# Mutations in a nanobody directed at a DUF2267 domain-containing protein

The target is a DUF2267 domain-containing protein from Candidatus Nomurabacteria.

Target sequence: MRKNMKTIKENLVEMFELDKMPPEKAAETAERLGKLVFQAVLVRALPELSEKDFAEYEKIVGGQEGGEVIFKFLGEKVPDLEKIIAEEAESLRKELAGELTSV

Starting nanobody (VHH), numbered sequentially along the chain: QVQLQESGGGLVQAGGSLRLSCAVSGILVSDAIMYWYRQAPGKQRELVAIIAADGRKNYADSAKGRFTISRDNTKNTVYLQMDNLKPEDTAVYYCNAFDDGVSYWGQGTQVTVSS

All structures and effects reported here come from computation, not measurement.

## Step 1: p.Arg56Ser and p.Asn58Met

With p.Arg56Ser and p.Asn58Met, the predicted direction of binding is sharply downward. In the starting design, the first incumbent, both CDR2 residues rest on target Val43. Arg56 also forms a salt bridge with target Glu88, while Asn58 hydrogen-bonds to the Val43 backbone and touches Pro47. The variant cannot be placed reliably, plausibly because both polar anchors are gone.

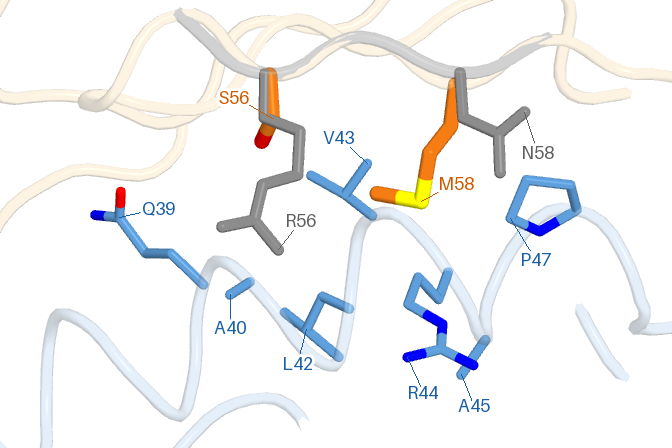
Binder p.Arg56Ser and p.Asn58Met, overlaid on the earlier pose near target Val43 and Pro47, with old side chains gray, new ones orange and target residues blue. These views use one predicted model apiece and draw its polar contacts as dashes; the text follows the consensus of the predictions, so the two can differ.

## Step 2: p.Lys57Thr and p.Asp100Gly

Compared with the incumbent, p.Lys57Thr with p.Asp100Gly is predicted to reduce affinity. Binder position 57 only grazes target Val43 as either residue. Glycine at CDR3 position 100 gives up a salt bridge with target Lys35, and new packing appears on target Glu58 and Val61. Neither mutation's share of the decline can be separated.

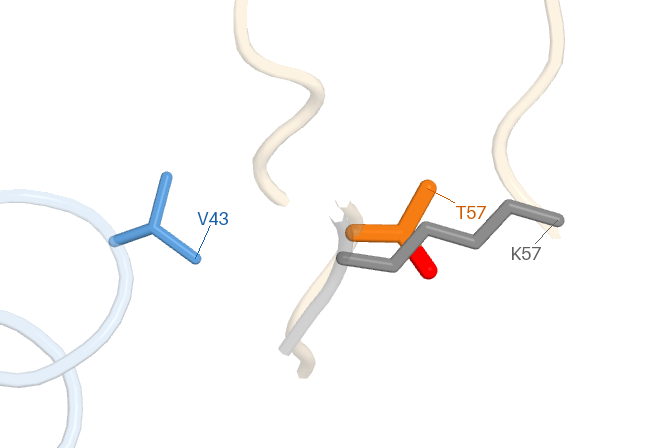
Binder p.Lys57Thr beside target Val43.

## Step 3: p.Arg56Ile and p.Phe98Ile

Introducing p.Arg56Ile and p.Phe98Ile is expected to lower affinity greatly. Isoleucine cannot reproduce the charge pairing of Arg56 with target Glu88. In CDR3, it may also be too short to reach target Phe38 and Val61 as Phe98 does, although no dependable pose is available to show this.

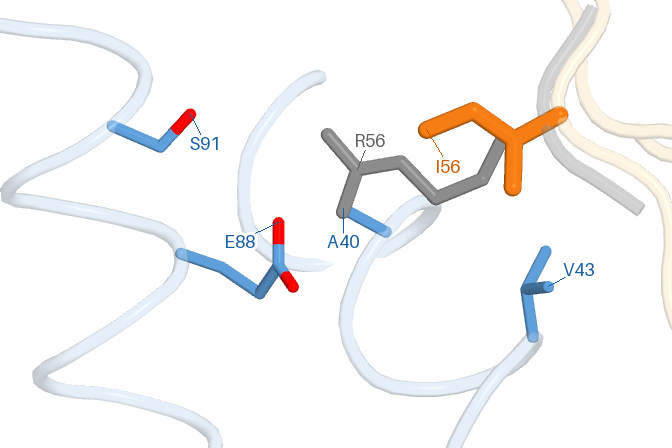
Binder p.Arg56Ile near target Val43 and Glu88.

## Step 4: p.Phe98Val and p.Gly101Trp

For p.Phe98Val with p.Gly101Trp, the computed verdict on binding is unfavorable. Valine shortens the side chain facing target Phe38 and Val61, while tryptophan adds bulk where Gly101 skims target Val61 and Gln64. The pose is uncertain, so an underfilled contact and a crowded loop both remain possible explanations.

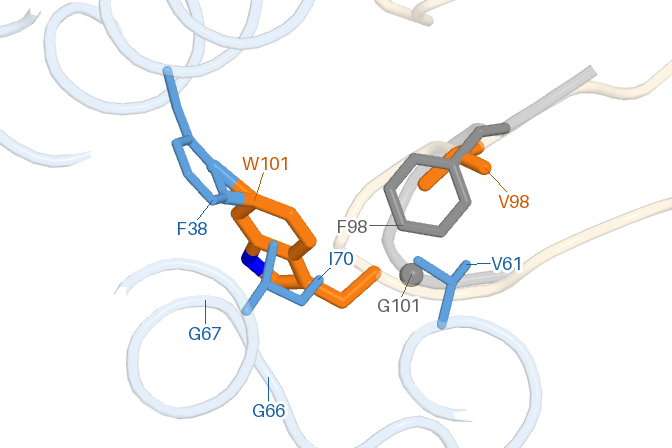
Binder p.Phe98Val and p.Gly101Trp near target Phe38, Val61 and Ile70.

## Step 5: p.Arg56Asn and p.Tyr59Arg

In the p.Arg56Asn and p.Tyr59Arg variant, predicted recognition of the target is poorer. Whereas Tyr59 merely brushes target Pro47, Arg59 packs on Val43 and Pro47 and hydrogen-bonds to the target's Arg44 backbone. Binder Lys57 takes over the bridge to target Glu88. These gains apparently fail to offset the costs: Asn56 makes no stable contact, binder Asn58 releases target Val43, and binder Asp54 approaches the like-charged target Glu95.

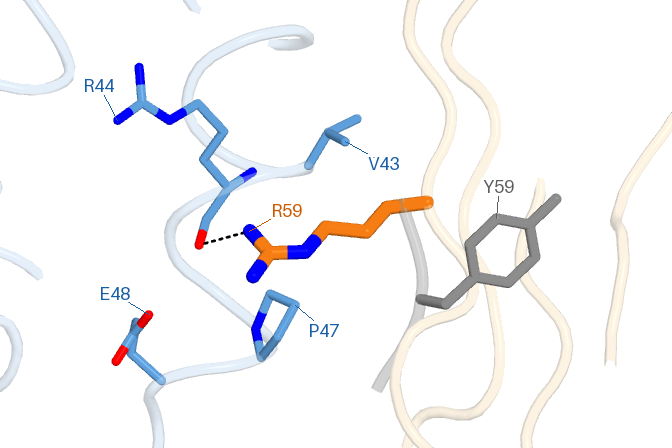
Binder p.Tyr59Arg near target Val43, Arg44 and Pro47, with the old binder overlaid on the new pose.

## Step 6: p.Phe98Trp and p.Gly101Phe

Modeling suggests that, with p.Phe98Trp and p.Gly101Phe, the binder loses much of its affinity. Both mutations enlarge CDR3 near target Val61, and no credible pose emerges. The surface around target Phe38 and Val61 may lack room for the two larger rings.

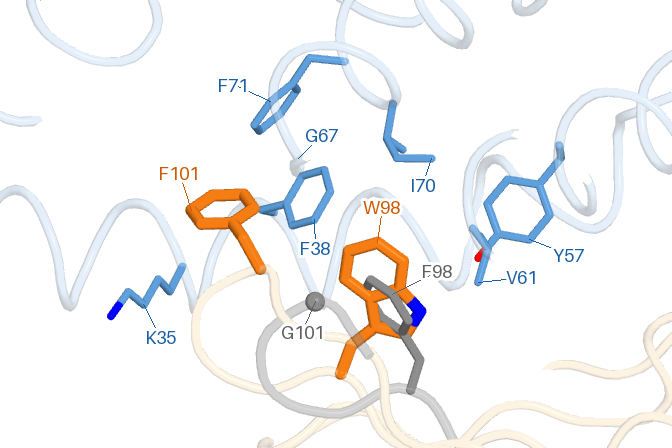
Binder p.Phe98Trp and p.Gly101Phe near target Phe38, Val61 and Ile70.

## Step 7: p.Arg56Ile and p.Ser103His

Predicted binding moves steeply downward with p.Arg56Ile and p.Ser103His. The charge facing target Glu88 is again removed, and a ring replaces a CDR3 serine that lightly touches target Val61. The variant's placement is unresolved. Sharing p.Arg56Ile with step 3 casts suspicion on that mutation without isolating it.

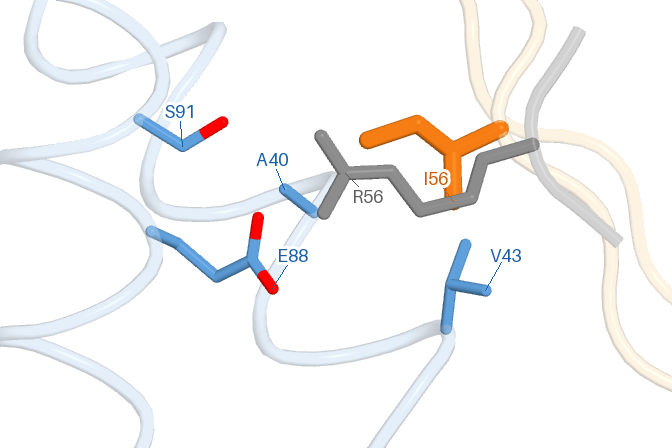
Binder p.Arg56Ile near target Ala40, Val43 and Glu88.

## Step 8: p.Asp54Thr and p.Phe98Met

Relative to the incumbent, p.Asp54Thr with p.Phe98Met is predicted to enhance affinity. In CDR2, Asp54 has no stable partner, and Thr54 just reaches target Leu36. Met98 keeps the packing on target Phe38 and Val61. Its long, flexible chain may fit there better than branched or aromatic ones, but the contacts change too little to explain the gain or apportion it. This variant becomes the incumbent.

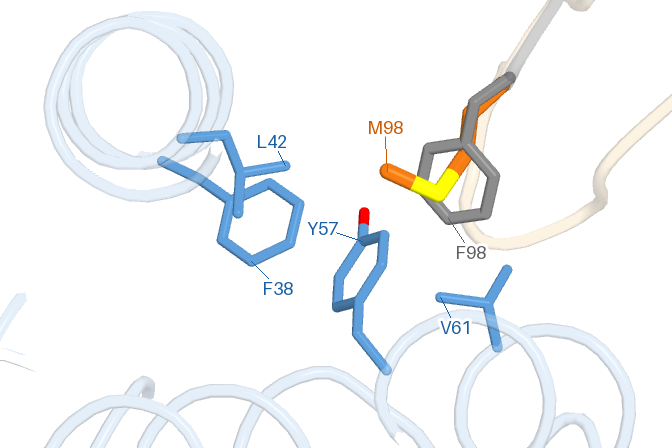
Binder p.Phe98Met among target Phe38, Leu42, Tyr57 and Val61.

## Step 9: p.Asp31Glu and p.Asn58Val

Together, p.Asp31Glu and p.Asn58Val are expected to lower affinity substantially. CDR1 Asp31 forms backbone hydrogen bonds with target Lys35 and Gln39, which glutamate could in principle retain. Valine's side chain, like methionine's in step 1, cannot donate the hydrogen bond from Asn58 to target Val43. That loss is a plausible cause, though the model yields no trustworthy pose.

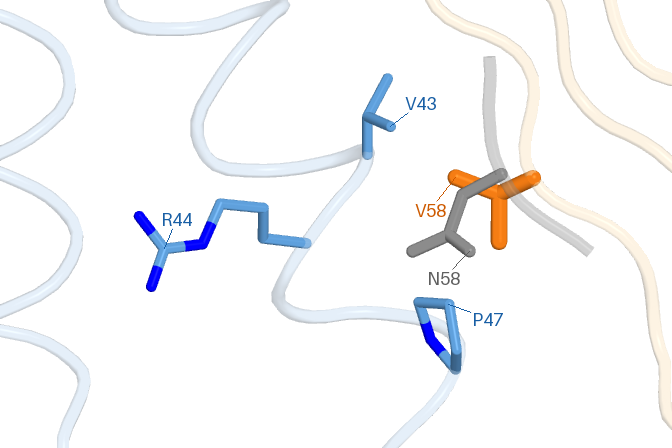
Binder p.Asn58Val near target Val43, Arg44 and Pro47.

## Step 10: p.Ile33Ser and p.Tyr59Met

The computed effect of p.Ile33Ser with p.Tyr59Met on binding is strongly unfavorable. CDR1 Ile33 packs against target Gln39 and Leu42, whereas binder Tyr59 makes only glancing contact with target Pro47. No reliable complex is obtained, perhaps because a small, polar serine leaves the hydrophobic Leu42 uncovered.

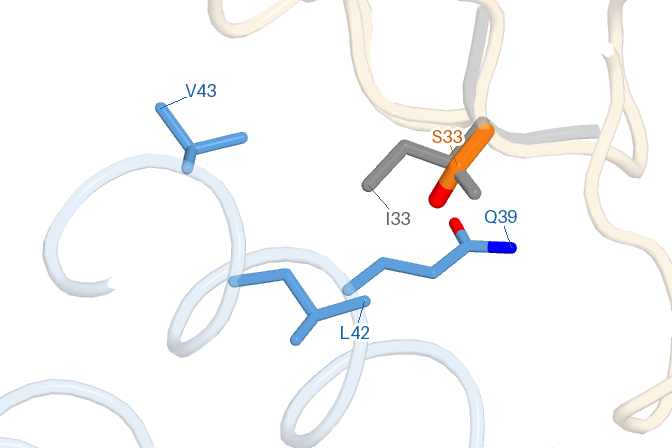
Binder p.Ile33Ser near target Gln39, Leu42 and Val43.

## Step 11: p.Asp99Ile and p.Asp100Pro

With p.Asp99Ile and p.Asp100Pro, modeled recognition of the target is weaker. In this incumbent, CDR3 Asp99 holds the salt bridge to target Lys35, which Asp100 now hardly touches. Ile99 finds no lasting partner, while Pro100 packs on target Phe38 and binder Tyr35 switches its hydrogen bond from target Tyr57 to Glu58. The new packing seemingly does not repay the lost charge pair.

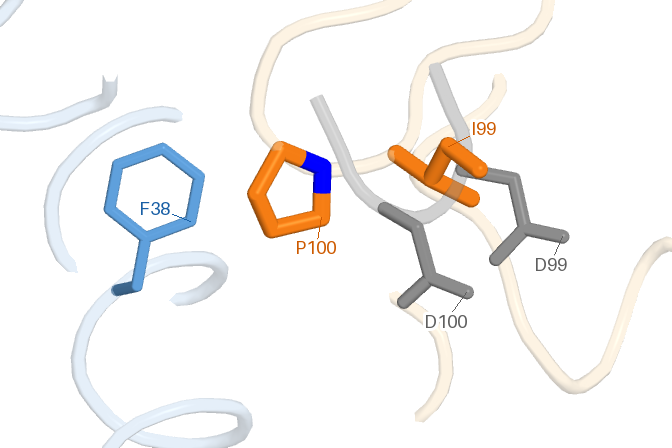
Binder p.Asp99Ile and p.Asp100Pro near target Phe38, with the old binder overlaid on the new pose.

## Step 12: p.Asp31Trp and p.Asp99Gln

Modeling indicates that p.Asp31Trp with p.Asp99Gln costs the binder affinity. Trp31 loses the backbone hydrogen bonds to target Lys35 and Gln39, keeping only a faint touch on Gln39. Neutral Gln99 does not engage Lys35, and binder Arg56 comes close to the like-charged target Arg44. Polarity alone appears insufficient at position 99.

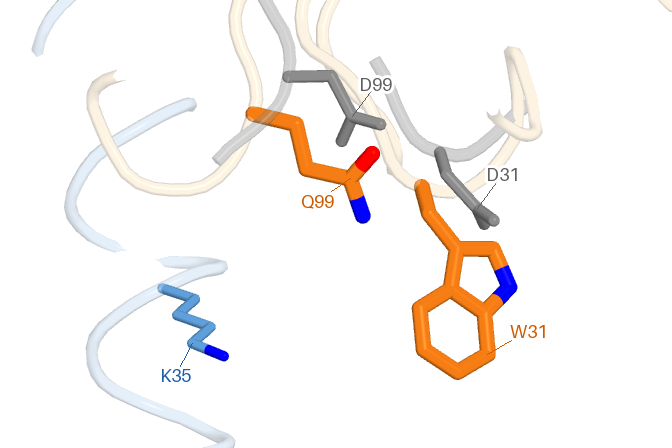
Binder p.Asp31Trp and p.Asp99Gln near target Lys35.

## Step 13: p.Ile33Leu and p.Asp100Gly

For p.Ile33Leu with p.Asp100Gly, the predicted direction of binding is sharply upward. Leu33 packs on target Gln39 and Leu42 as isoleucine does, and Gly100 surrenders only a marginal contact with target Lys35. Binder Tyr35 trades target Leu46 and Tyr57 for packing on Phe54 and a hydrogen bond to Glu58, while framework Gln44 gains contact with target Glu51.

Leucine's different branching may seat the binder better. Glycine may also be easier to accommodate than in step 2, where it removed a salt bridge. Neither mutation is tested alone, and both pass into the new incumbent.

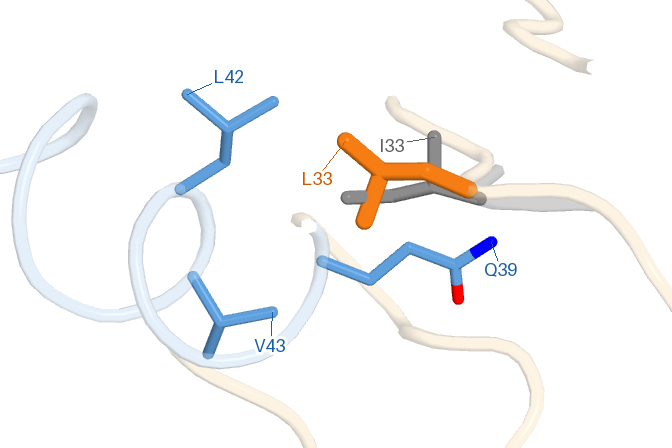
Binder p.Ile33Leu against target Gln39, Leu42 and Val43.

## Step 14: p.Leu33Ile and p.Gly101Ala

Against the new incumbent, p.Leu33Ile with p.Gly101Ala is predicted to reduce affinity. Ile33 still meets target Gln39 and Leu42, and Ala101 skims target Val61 and Gln64 as well as Gly66, the only residue Gly101 touches. Elsewhere, binder Ile50 leaves target Leu46, binder Ser103 leaves Val61, and framework Trp105 loses its hydrogen bond to target Glu58. Small changes in shape thus seem to loosen contacts some distance away.

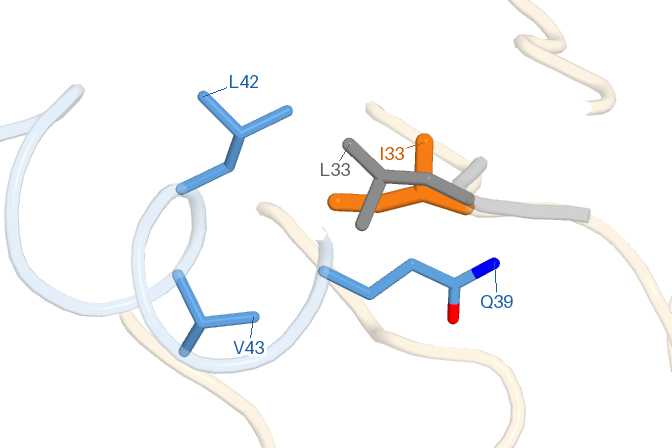
Binder p.Leu33Ile against target Gln39, Leu42 and Val43.

## Step 15: p.Ile50Tyr and p.Arg56Phe

Placing p.Ile50Tyr and p.Arg56Phe in CDR2 is expected to lower affinity markedly. Ile50 fits against target Val43 and Leu46, where tyrosine may be too bulky, and phenylalanine offers no charge to target Glu88. Without a convincing pose, both explanations remain inferences.

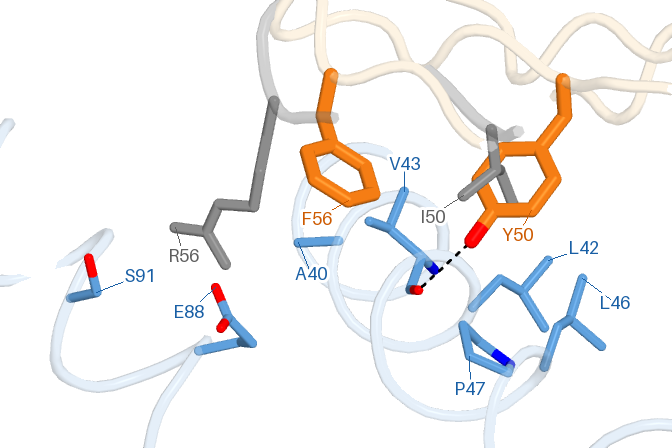
Binder p.Ile50Tyr and p.Arg56Phe near target Val43, Leu46 and Glu88.

## Step 16: p.Tyr35Ser and p.Ala52Tyr

The prediction for binding with p.Tyr35Ser and p.Ala52Tyr is highly unfavorable. CDR1 Tyr35 packs on target Phe54 and Glu58 and hydrogen-bonds to the latter, probably beyond serine's reach. CDR2 Ala52 lightly contacts target Gln39 and Val43, where a ring might clash. The variant has no well-defined position on the target.

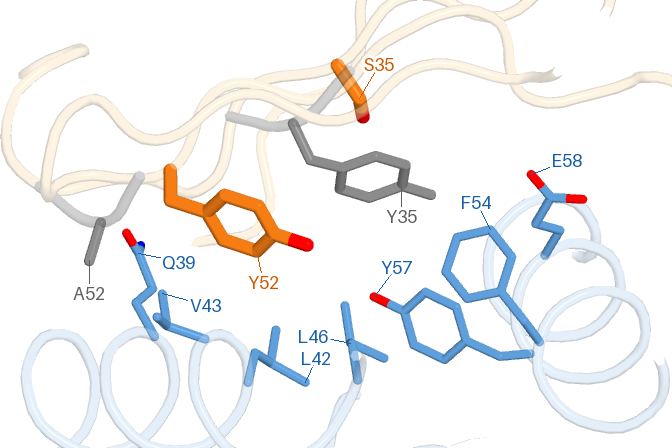
Binder p.Tyr35Ser and p.Ala52Tyr near target Gln39, Val43, Phe54 and Glu58.

## Step 17: p.Leu33Ile and p.Thr54Phe

In the p.Leu33Ile and p.Thr54Phe variant, predicted recognition is much poorer. Ile33 keeps target Gln39 but loses Leu42. Phe54 in the binder reaches target Leu92 and Glu95 instead of Leu36, and binder Arg56 gains contacts with target Ala40 and Ser91. Meanwhile, binder Tyr35 and Arg45 release target Phe54, and Tyr35 loses its hydrogen bond to Glu58. The added CDR2 contacts may come at the expense of more valuable ones.

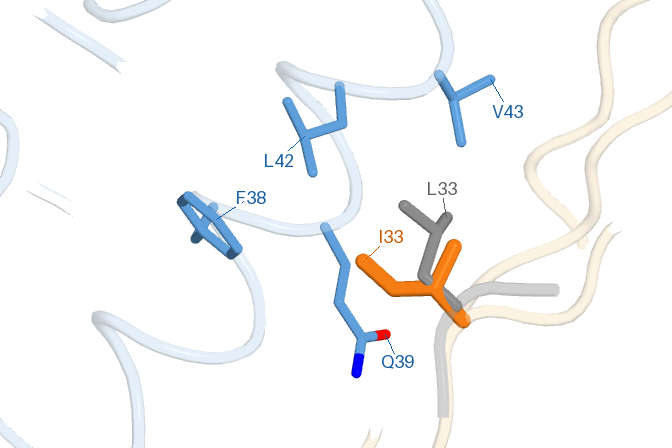
Binder p.Leu33Ile near target Phe38, Gln39 and Leu42.

## Step 18: p.Leu33Val and p.Arg56Ala

Modeling suggests a large loss of affinity upon p.Leu33Val and p.Arg56Ala. The shorter Val33 touches target Gln39 but misses Leu42, which binder Ile50 now contacts. Ala56 loses the bridge to target Glu88 and only brushes Val43. Binder Asp31 and Tyr35 also lose their hydrogen bonds to target Gln39 and Glu58, respectively, suggesting that the two truncations unsettle the wider interface.

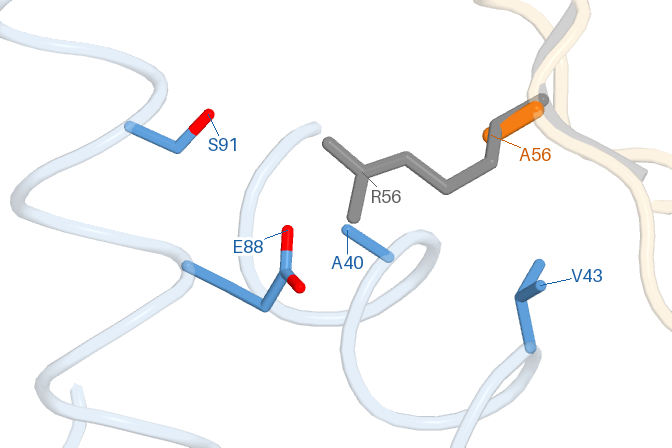
Binder p.Arg56Ala near target Val43 and Glu88.

## Step 19: p.Leu33Ser and p.Ile50Phe

With p.Leu33Ser and p.Ile50Phe, predicted binding falls steeply. Both mutations alter the aliphatic side chains covering target Leu42, Val43 and Leu46, and the resulting pose is unreliable. Serine probably covers too little and phenylalanine may protrude too far, consistent with steps 10 and 15.

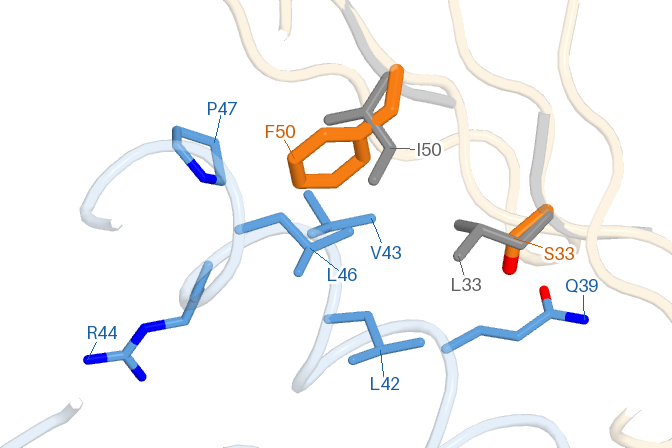
Binder p.Leu33Ser and p.Ile50Phe, overlaid on the earlier pose near target Leu42, Val43 and Leu46.

## The resulting design and the target's preferences

The best design is that of step 13, carrying p.Ile33Leu, p.Asp54Thr, p.Phe98Met and p.Asp100Gly. Its predicted binding is far better than that of the starting nanobody, and its interface is modeled with moderate confidence.

Final sequence: QVQLQESGGGLVQAGGSLRLSCAVSGILVSDALMYWYRQAPGKQRELVAIIAATGRKNYADSAKGRFTISRDNTKNTVYLQMDNLKPEDTAVYYCNAMDGGVSYWGQGTQVTVSS

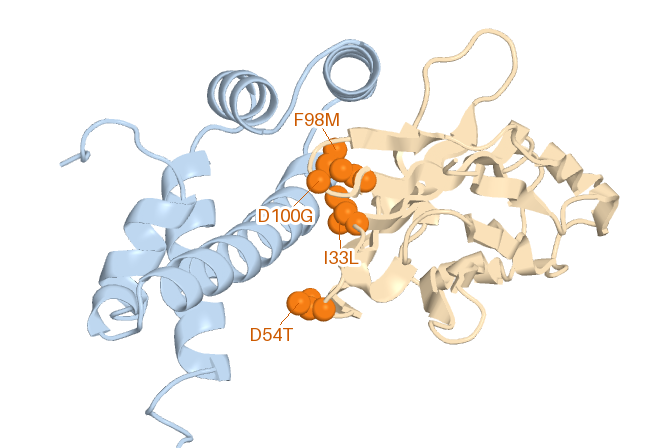
The final complex, with the target pale blue, the binder pale orange and side chains that differ from the start as orange spheres.

Because mutations come in pairs, preferences at single positions are inferences. The predictions favor medium-sized hydrophobic side chains against the target's helices: binder Leu33 on target Gln39 and Leu42, binder Ile50 on Val43 and Leu46, and binder Met98 on Leu42 and Val61. Binder Tyr35, supported by framework Tyr37, Arg45, Leu47 and Trp105, covers the region around target Phe54 and Glu58.

Around this packing, the predictions favor specific polar partners: binder Arg56 for target Glu88, binder Asp99 for target Lys35, binder Asn58 for the target's Val43 backbone, and the backbone of binder Asp31 for target Lys35 and Gln39. Every variant replacing one of these four residues fares worse. Binder Thr54 and Gly100 belong to the favored combination despite making little or no contact.

The predictions disfavor shrinking binder positions 33 or 35, placing aromatic rings at 50 or 52, enlarging Gly101, and using valine, isoleucine or tryptophan at 98. They also weigh against new peripheral contacts that displace the established salt bridges, hydrogen bonds and hydrophobic packing.